# Nanobody design against a Gemmatimonadota flavin reductase

The target is a flavin reductase family protein from Gemmatimonadota, possibly a single domain of it, and the binder is a nanobody. All structures and changes in binding described here come from computation, not from experiment.

Target sequence: MAVAPAVFRHVLGHLAGGVTVVTTRDDAGRHHGLTATAVCSVSLDPPLVLASLEREANTHGIIERSGVFALNFLADTEREVAVRFATTPDDKFQDLAVTTAHTGSPLLQGAVAWCDCVVVKSVEAGDHTVFIGRVEAAEVRRPEEPRPLVHYAGRWATLCD

Starting nanobody: QVQLVESGGGLVQAEGSLRLSCLVSGDTSSVSAMGWYRQAPGKQREFVARISRRGGIGYADSVRGRFTISKDNSKKTLYLQMGSLQPEDTAVYYCRLYNVYDYWGQGTQVTVSS

Modelled complex:
């Protein structure tokens, strides 16, 4: 018997997570994205990160085909962006400025920092795929704005002094 | 050991066409994507086109509609069909295999005259 889903979610909610929007671009050039906290660095040399996304999410299927994604680390002032990319099915990019670097994946102008990645390995793991991406370019846009958006115990939070 | 050999470059008149090939040898079982890059004199190397293992295709905006990337797995060959060529397309074109560690070819020169 595996741990019950409600227990799993409750316990894992106590691992504080920096809030990220994972973005990609489809064959038609349309932008897609999904709010996630299941991201981390993997390797320095070569520079690798991972993002773990539900296989049923639309963005998951787009990344599988495109082979690219970007990580956009949100500031505490961007809760509405996080909610939009977590819930709404349409026009997630309305009124959001984006740029691109190497892969064509949209980089949110308001993000504190970003990593632009090419998928180099994918691991199917239960109801998720772990995408391992090689970082082609990265930037800290707002080095003087240190407060990240955090998700903890079902709540939005940030860092305190 | 993976090796990449580009061919098919050359001199062509504006509005002309060329087809580049990239022959891949060695173990490619862990390759997630293949792509083309180019570098014009005095410029940084720039992305041109990519095809993922699952067949998803991306193009740089500057070549979309004019270039077509494809692959033939039985021949272990990546192709770039270049049409409507302009002098601005003049560059050394490089093949790339995406893996945990990158692999690059030595490049093939494409020169488009007016």
């Amino acid at each position: 018997m595996a741990v019950a889903p409600a227990v799993f979610r409750h316990v894992l909610g106590h691992l504080a997570g920096g809030v990220t929007v994972v973005t990609t671009r489809d064959d038609a050039g349309r932008h897609h994205g999904l709010t996630a906290t299941a991201v981390c660095s993997v390797s320095l040399d070569p520079p690798l990160v991972l993002a773990s996304l539900e296989r049923e999410a639309n963005t998951h299927g787009i990344i599988e085909r495109s082979g690219v994604f970007a990580l956009n680390f949100l500031a505490d002032t961007e809760r509405e962006v996080a909610v939009r990319f977590a819930t709404t099915p349409d026009d997630k990019f309305q009124d959001l400025a984006v740029t691109t670097a190497h892969t064509g994946s949209p980089l949110l102008q308001g993000a504190v920092a970003w990593c632009d990645c090419v998928v180099v390995k994918s691991v199917e793991a239960g109801d998720h795929t772990v995408f391992i991406g090689r970082v082609e370019a990265a930037e800290v846009r707002r080095p003087e704005e240190p407060r990240p958006l955090v998700h903890y115990a079902g709540r939005w939070a940030t860092l305190c002094d | 050991q993976v090796q990449l050999v580009e061919s098919g470059g050359g001199l062509v008149q504006a509005e002309g066409s060329l087809r580049l090939s990239c022959l891949v040898s060695g173990d490619t079982s862990s390759v997630s994507a293949m792509g083309w890059y180019r570098q014009a004199p005095g410029k940084q190397r720039e992305f041109v086109a990519r095809i993922s293992r699952r067949g998803g295709i991306g193009y740089a905006d500057s070549v979309r509609g004019r270039f077509t990337i494809s692959k033939d797995n039985s021949k272990k060959t990546l192709y770039l069909q270049m049409g409507s060529l302009q002098p601005e397309d003049t560059a050394v074109y490089y093949c790339r295999l995406y893996n945990v560690y990158d692999y690059w070819g030595q490049g093939t020169q494409v020169t488009v005259s007016s």

The target site centres on a strand surface that includes Val68, Val118 to Lys121, Arg134 and Glu136. It is bordered by a helix end at Glu64 to Ser66 and by loops carrying Asp27, Pro46 and His102. Numbering is sequential along each chain, with no antibody scheme. Substitutions are always in the nanobody, and each mutant is compared with the template, the best design up to that point.

## The helix end and the CDR3 loop

In the presence of Gly56→Leu, predicted binding appears greatly diminished. In the template, this CDR2 glycine forms a backbone-to-backbone hydrogen bond with the target's Arg65. The mutant has no reliable pose, so its contacts cannot be read. Such a close approach of main chains probably leaves little room for leucine.

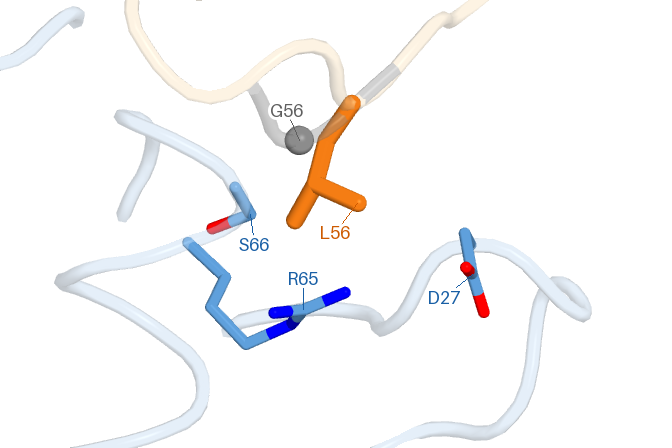
Gly56→Leu beside target Asp27, Arg65 and Ser66, with the old side chain in gray, the new one in orange and target residues in blue. Dashes in these pictures mark polar contacts in a single prediction; the text goes by what most predictions agree on, which may be fewer bonds.

The predicted outcome of Tyr98→Pro is a loss of binding. The CDR3 tyrosine rests against the target's Val118, whereas the proline mutant cannot be docked with confidence. Proline removes the aromatic ring and constrains the backbone, and either change could unsettle the loop.

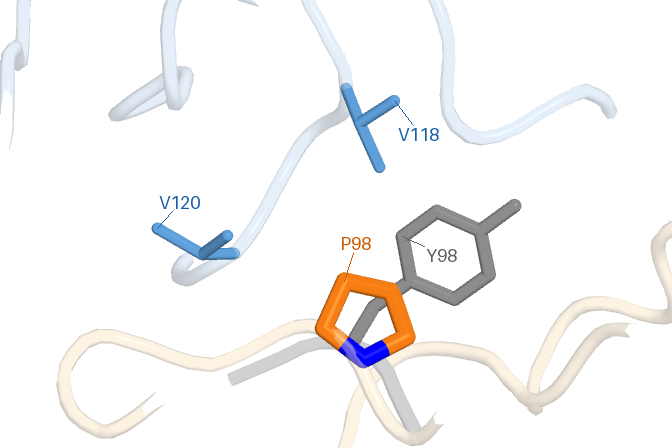
Tyr98→Pro with target Val118 and Val120.

Under Tyr101→Phe, the interface is expected to become weaker. Tyr101 of CDR3 lies against the target's Pro46, and the mutant's placement is uncertain. Phenylalanine keeps the ring and lacks only the hydroxyl, so ring packing alone does not explain the result. The position may prefer a side chain with a polar end.

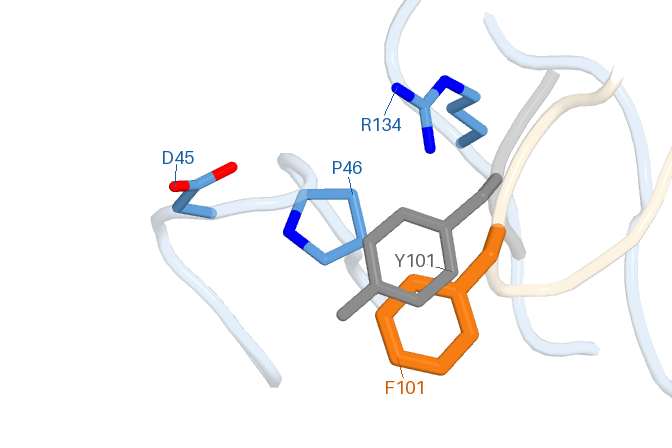
Tyr101→Phe with target Asp45, Pro46 and Arg134.

With Asn99→Ala, modelled binding appears enhanced. Both side chains only graze the target's Val120 and Arg134, so the contacts offer no explanation. A small nonpolar residue may suit the shape of CDR3, or avoid partly burying an amide that has no partner. Ala99 enters the template.

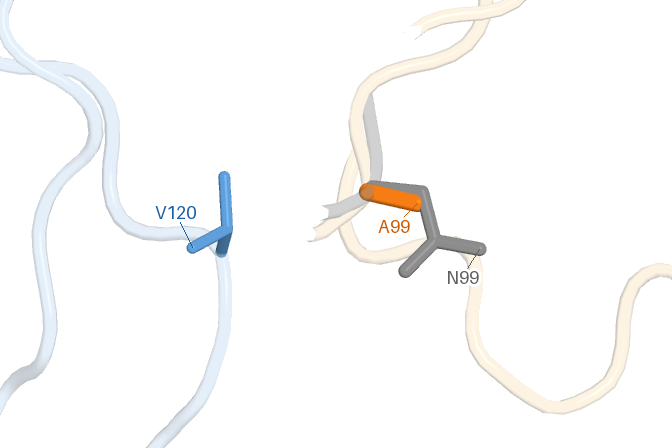
Asn99→Ala beside target Val120.

## The strand face and its rim

The computed outcome of Arg50→Gln is a large loss of binding. Arg50, at the start of CDR2, lies across the target's Val68 and Val118, and with glutamine no dependable complex emerges. Arginine's long chain and flat guanidinium group can cover a nonpolar surface. Glutamine probably falls short of this valine pair, though the lost charge may also matter.

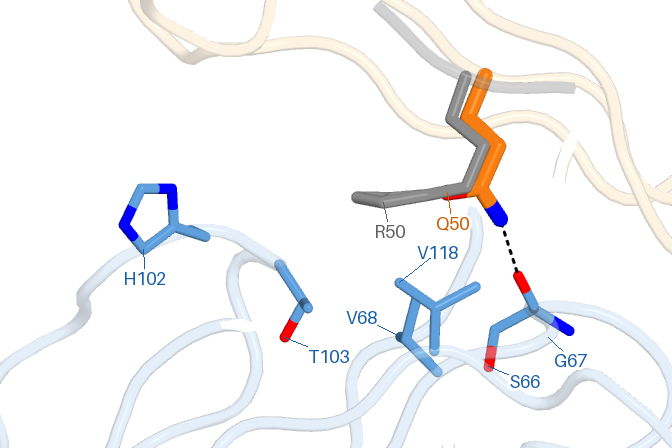
Arg50→Gln with target Val68, His102, Thr103 and Val118.

Under Ser30→Gly, the interface is predicted to become neither stronger nor weaker. This CDR1 position just brushes the target's Val120 with either residue, suggesting that the hydroxyl does little for binding. The nanobody's Arg50 picks up a hydrogen bond to the backbone of target Thr103, without evident benefit. The template keeps its serine.

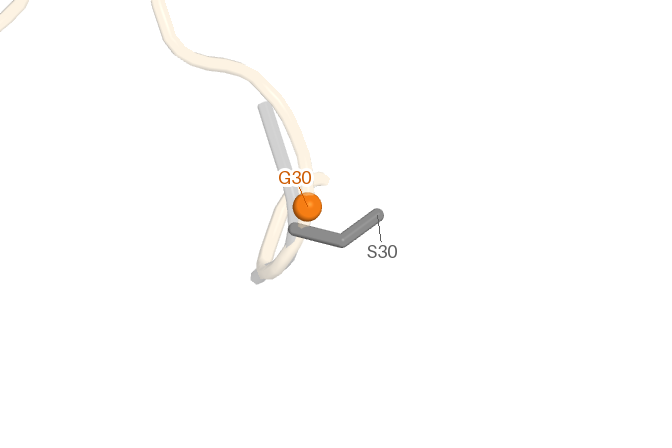
Close-up of Ser30→Gly, with no target residue near enough to be drawn.

In the presence of Tyr101→Phe, now on the Ala99 template, predicted binding appears sharply diminished. The tyrosine again sits on the target's Pro46, and the mutant again lacks a convincing pose. Seeing a loss in both backgrounds strengthens the inference that a purely nonpolar ring is unwelcome here, although no partner for the hydroxyl is apparent.

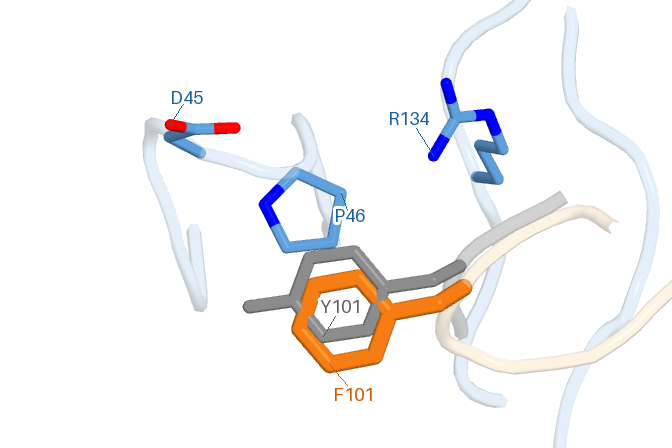
Tyr101→Phe on the Ala99 template, with target Asp45, Pro46 and Arg134.

The outcome of Val100→Ile is a predicted gain in binding. Valine contacts the target's Pro46 and makes a backbone hydrogen bond with its Arg134, while isoleucine settles against target Leu48 and Lys121. The extra carbon plausibly extends the tip of CDR3 toward the leucine and the hydrocarbon stem of the lysine, while preserving valine's branched shape. Ile100 is carried forward.

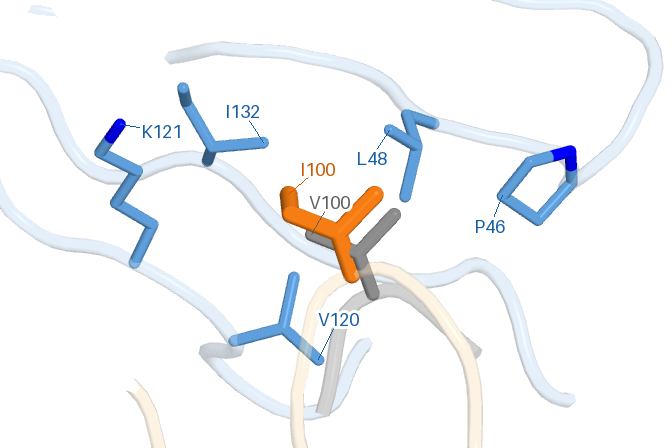
Val100→Ile among target Pro46, Leu48, Val120, Lys121 and Ile132.

## The CDR2 turn and the neighbouring loops

Under Gly55→Leu, the modelled interface becomes much weaker. The CDR2 glycine only skims the target's Arg65, and the leucine mutant finds no trustworthy position on the target. As at Gly56, a bulky side chain may crowd the helix end or prevent a turn that needs glycine's backbone freedom. A residue with little direct contact is therefore not necessarily free to change.

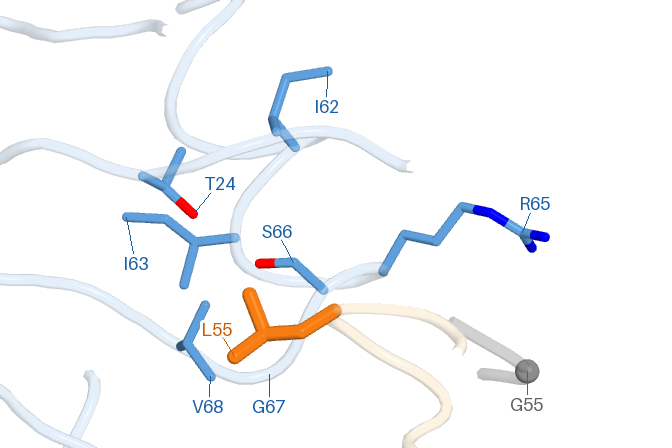
Gly55→Leu laid onto the template's pose, near target Ile62, Ile63, Arg65, Ser66 and Val68.

With Ser29→Asp + Ser32→Ala + Ala99→Asn + Ile100→Val, computed binding appears diminished. Position 29 makes no lasting contact as either residue. Ser32 hydrogen-bonds to the backbone of target Val119 and leans on Val120, whereas Ala32 is disengaged in this mutant. Asn99 remains marginal, and Val100 has a backbone hydrogen bond with target Arg134 but lacks isoleucine's packing on Leu48 and Lys121. Reversing two favourable CDR3 substitutions could account for the loss, but the four effects cannot be separated.

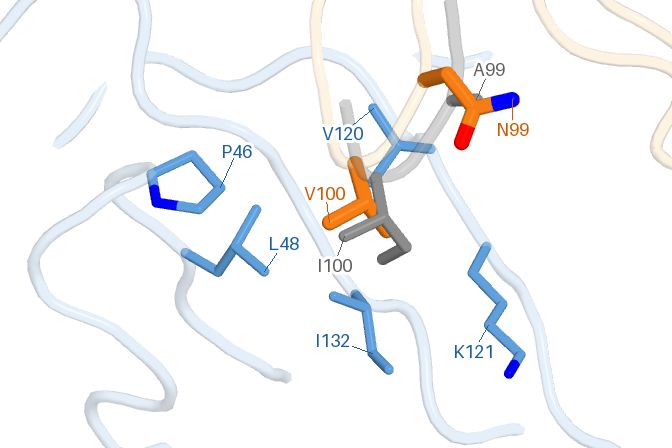
The Ile100→Val and Ala99→Asn substitutions, with target Pro46, Leu48, Val120, Lys121 and Ile132.

The predicted outcome of Ser52→Gly is a severe loss of binding. Ser52 of CDR2 hydrogen-bonds to the backbone of the target's Arg65, and glycine makes no stable contact. The disturbance spreads: the nanobody's Arg50 leaves target Val118, and its Arg54 loses both packing on Glu64 and a backbone hydrogen bond with Arg65.

New polar contacts do not compensate. These are salt bridges from nanobody Arg54 to target Glu124 and from nanobody Asp61 to target Arg25, and a hydrogen bond from nanobody Arg64 to the backbone of target Asp27. The serine hydroxyl seems to hold CDR2 in register with the helix end.

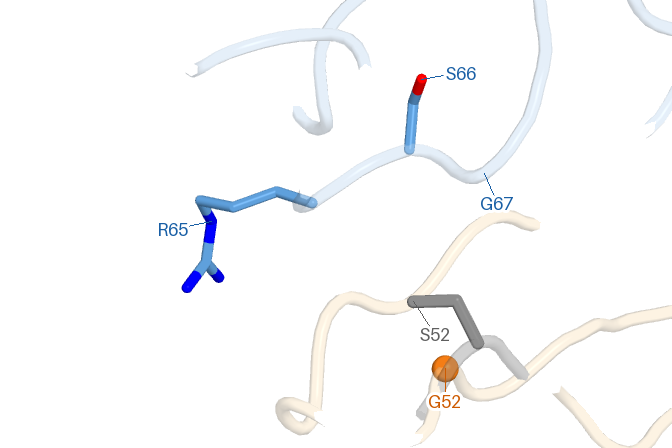
Ser52→Gly beside target Arg65, Ser66 and Gly67.

## The strand edge and the polar contacts around it

Under Ala33→Ser, the interface is expected to become stronger. The CDR1 alanine has no persistent contact, while serine comes lightly against the target's Gly67, Val118 and Val119. The nanobody's Arg54 also gains packing on target Arg65. The slightly larger side chain may improve the fit between strand and helix end, although no new hydrogen bond explains the gain. Ser33 joins the template.

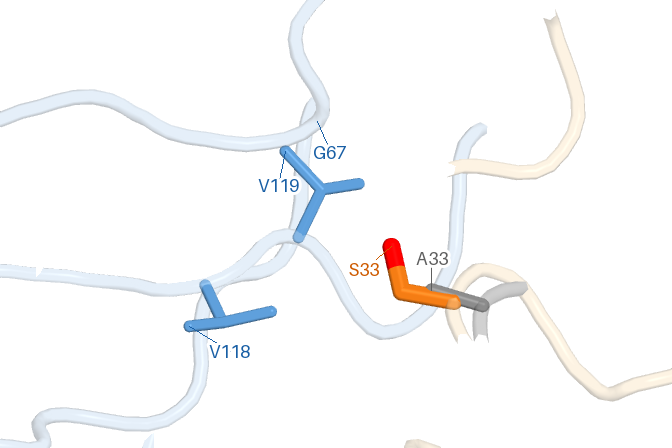
Ala33→Ser with target Gly67, Val118 and Val119.

In the presence of Ser30→Gly + Ser32→Ala + Arg96→His + Tyr101→Asp, predicted binding appears enhanced. In CDR1, position 30 stays peripheral, and Ala32 trades serine's hydrogen bond to the backbone of target Val119 for packing on Val119 and Val120. In CDR3, Arg96 forms a salt bridge with target Glu136 but sits close to the like charge of Arg134, whereas His96 hydrogen-bonds to that arginine. Asp101 gives up the tyrosine's contact with target Pro46. The nanobody's Tyr98 now also lies against Arg134, while its Ile100 loses Leu48 packing and a backbone hydrogen bond with Arg134 that is present in this template.

Less positive charge near the target's Arg134 is a plausible reason for the gain, but no single substitution can be credited. The tolerance of Asp101 suggests that a ring is dispensable there in this background, and fits a preference for polarity. All four substitutions pass into the template.

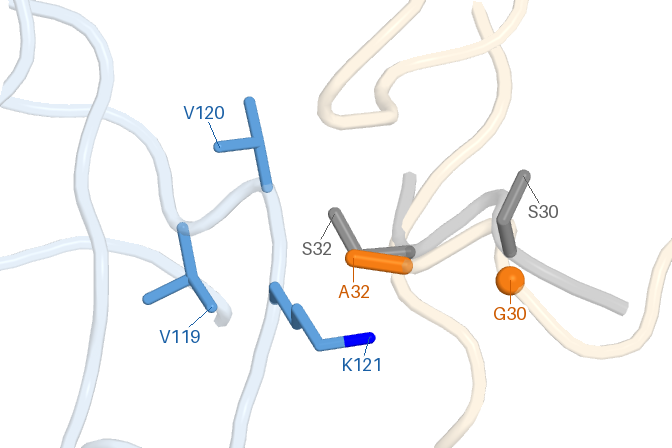
The Ser32→Ala and Ser30→Gly substitutions, with target Val119, Val120 and Lys121.

The modelled outcome of Tyr98→Phe is a loss of binding. Both rings lie against the target's Val118 and Arg134, so the contacts do not reveal the cause. Together with the proline mutant, this suggests that the whole tyrosine matters, perhaps because its hydroxyl suits the polar surroundings of the arginine.

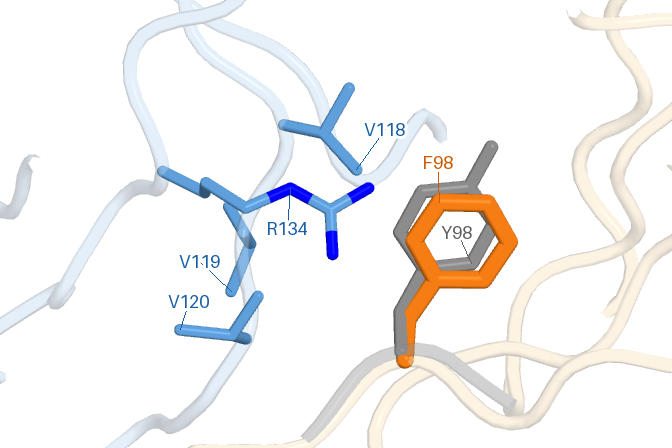
Tyr98→Phe with target Val118, Val119, Val120 and Arg134.

Under Ser52→Ile, the interface is predicted to become far weaker. Serine's hydrogen bond to the backbone of target Arg65 is unavailable to isoleucine, and the mutant has no well-defined pose. Glycine and isoleucine differ greatly in size but both lack the hydroxyl, which points to that bond as the shared deficit. Crowding may add to it here.

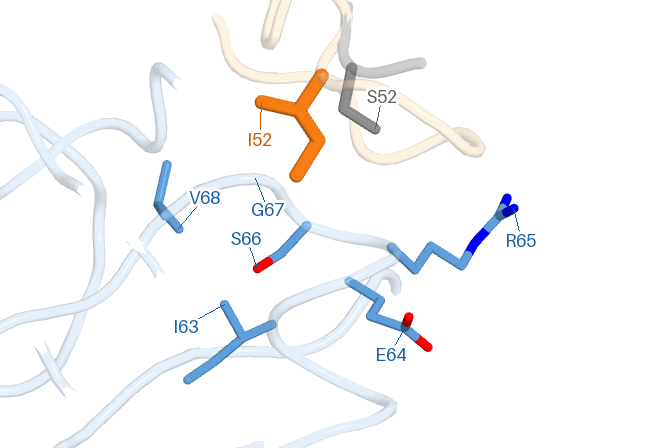
Ser52→Ile laid onto the template's pose, near target Glu64, Arg65, Ser66, Gly67 and Val68.

## What the target wants from a binder

The best design carries Ser30→Gly + Ser32→Ala + Ala33→Ser + Arg96→His + Asn99→Ala + Val100→Ile + Tyr101→Asp. Its predicted binding is far better than that of the starting nanobody, and its interface is modelled with confidence.

Final nanobody: QVQLVESGGGLVQAEGSLRLSCLVSGDTSGVASMGWYRQAPGKQREFVARISRRGGIGYADSVRGRFTISKDNSKKTLYLQMGSLQPEDTAVYYCHLYAIDDYWGQGTQVTVSS

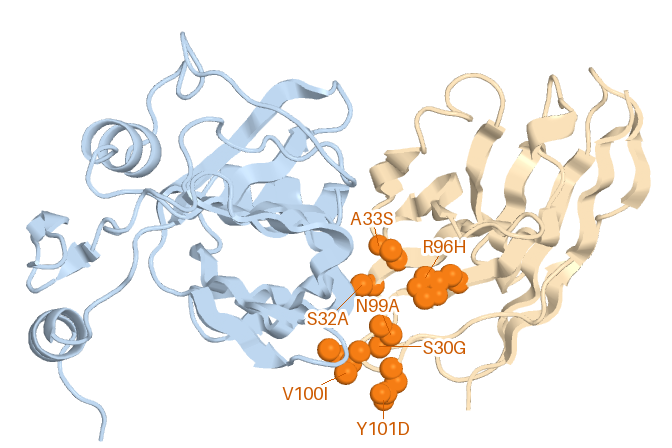
The whole final complex, with the target in pale blue, the nanobody in pale orange and the side chains that differ from the start as orange spheres.

At the target's helix end, the predictions favour a compact CDR2 that meets the backbone of Arg65. The nanobody needs a small hydrogen-bonding side chain at Ser52 and glycines at 55 and 56, with Arg54 forming a salt bridge to target Glu64.

On the strand face, they favour the nanobody's long Arg50 and aromatic Tyr98 over target Val118, small residues at 32, 33 and 99, and the branched, nonpolar Ile100 against target Lys121. Around target Arg134, the preferred design supplies hydrogen bonds from His96 and framework Tyr37, and a salt bridge from Asp102. Framework Phe47 also rests on target His102, though positions 37, 47, 54 and 102 of the nanobody remain untested.

The predictions argue against bulk in the CDR2 turn, glutamine in place of Arg50, loss of the Ser52 hydroxyl, proline at 98, and phenylalanine at 98 or 101. More tentatively, they favour keeping the binder's positive charge away from the target's Arg134.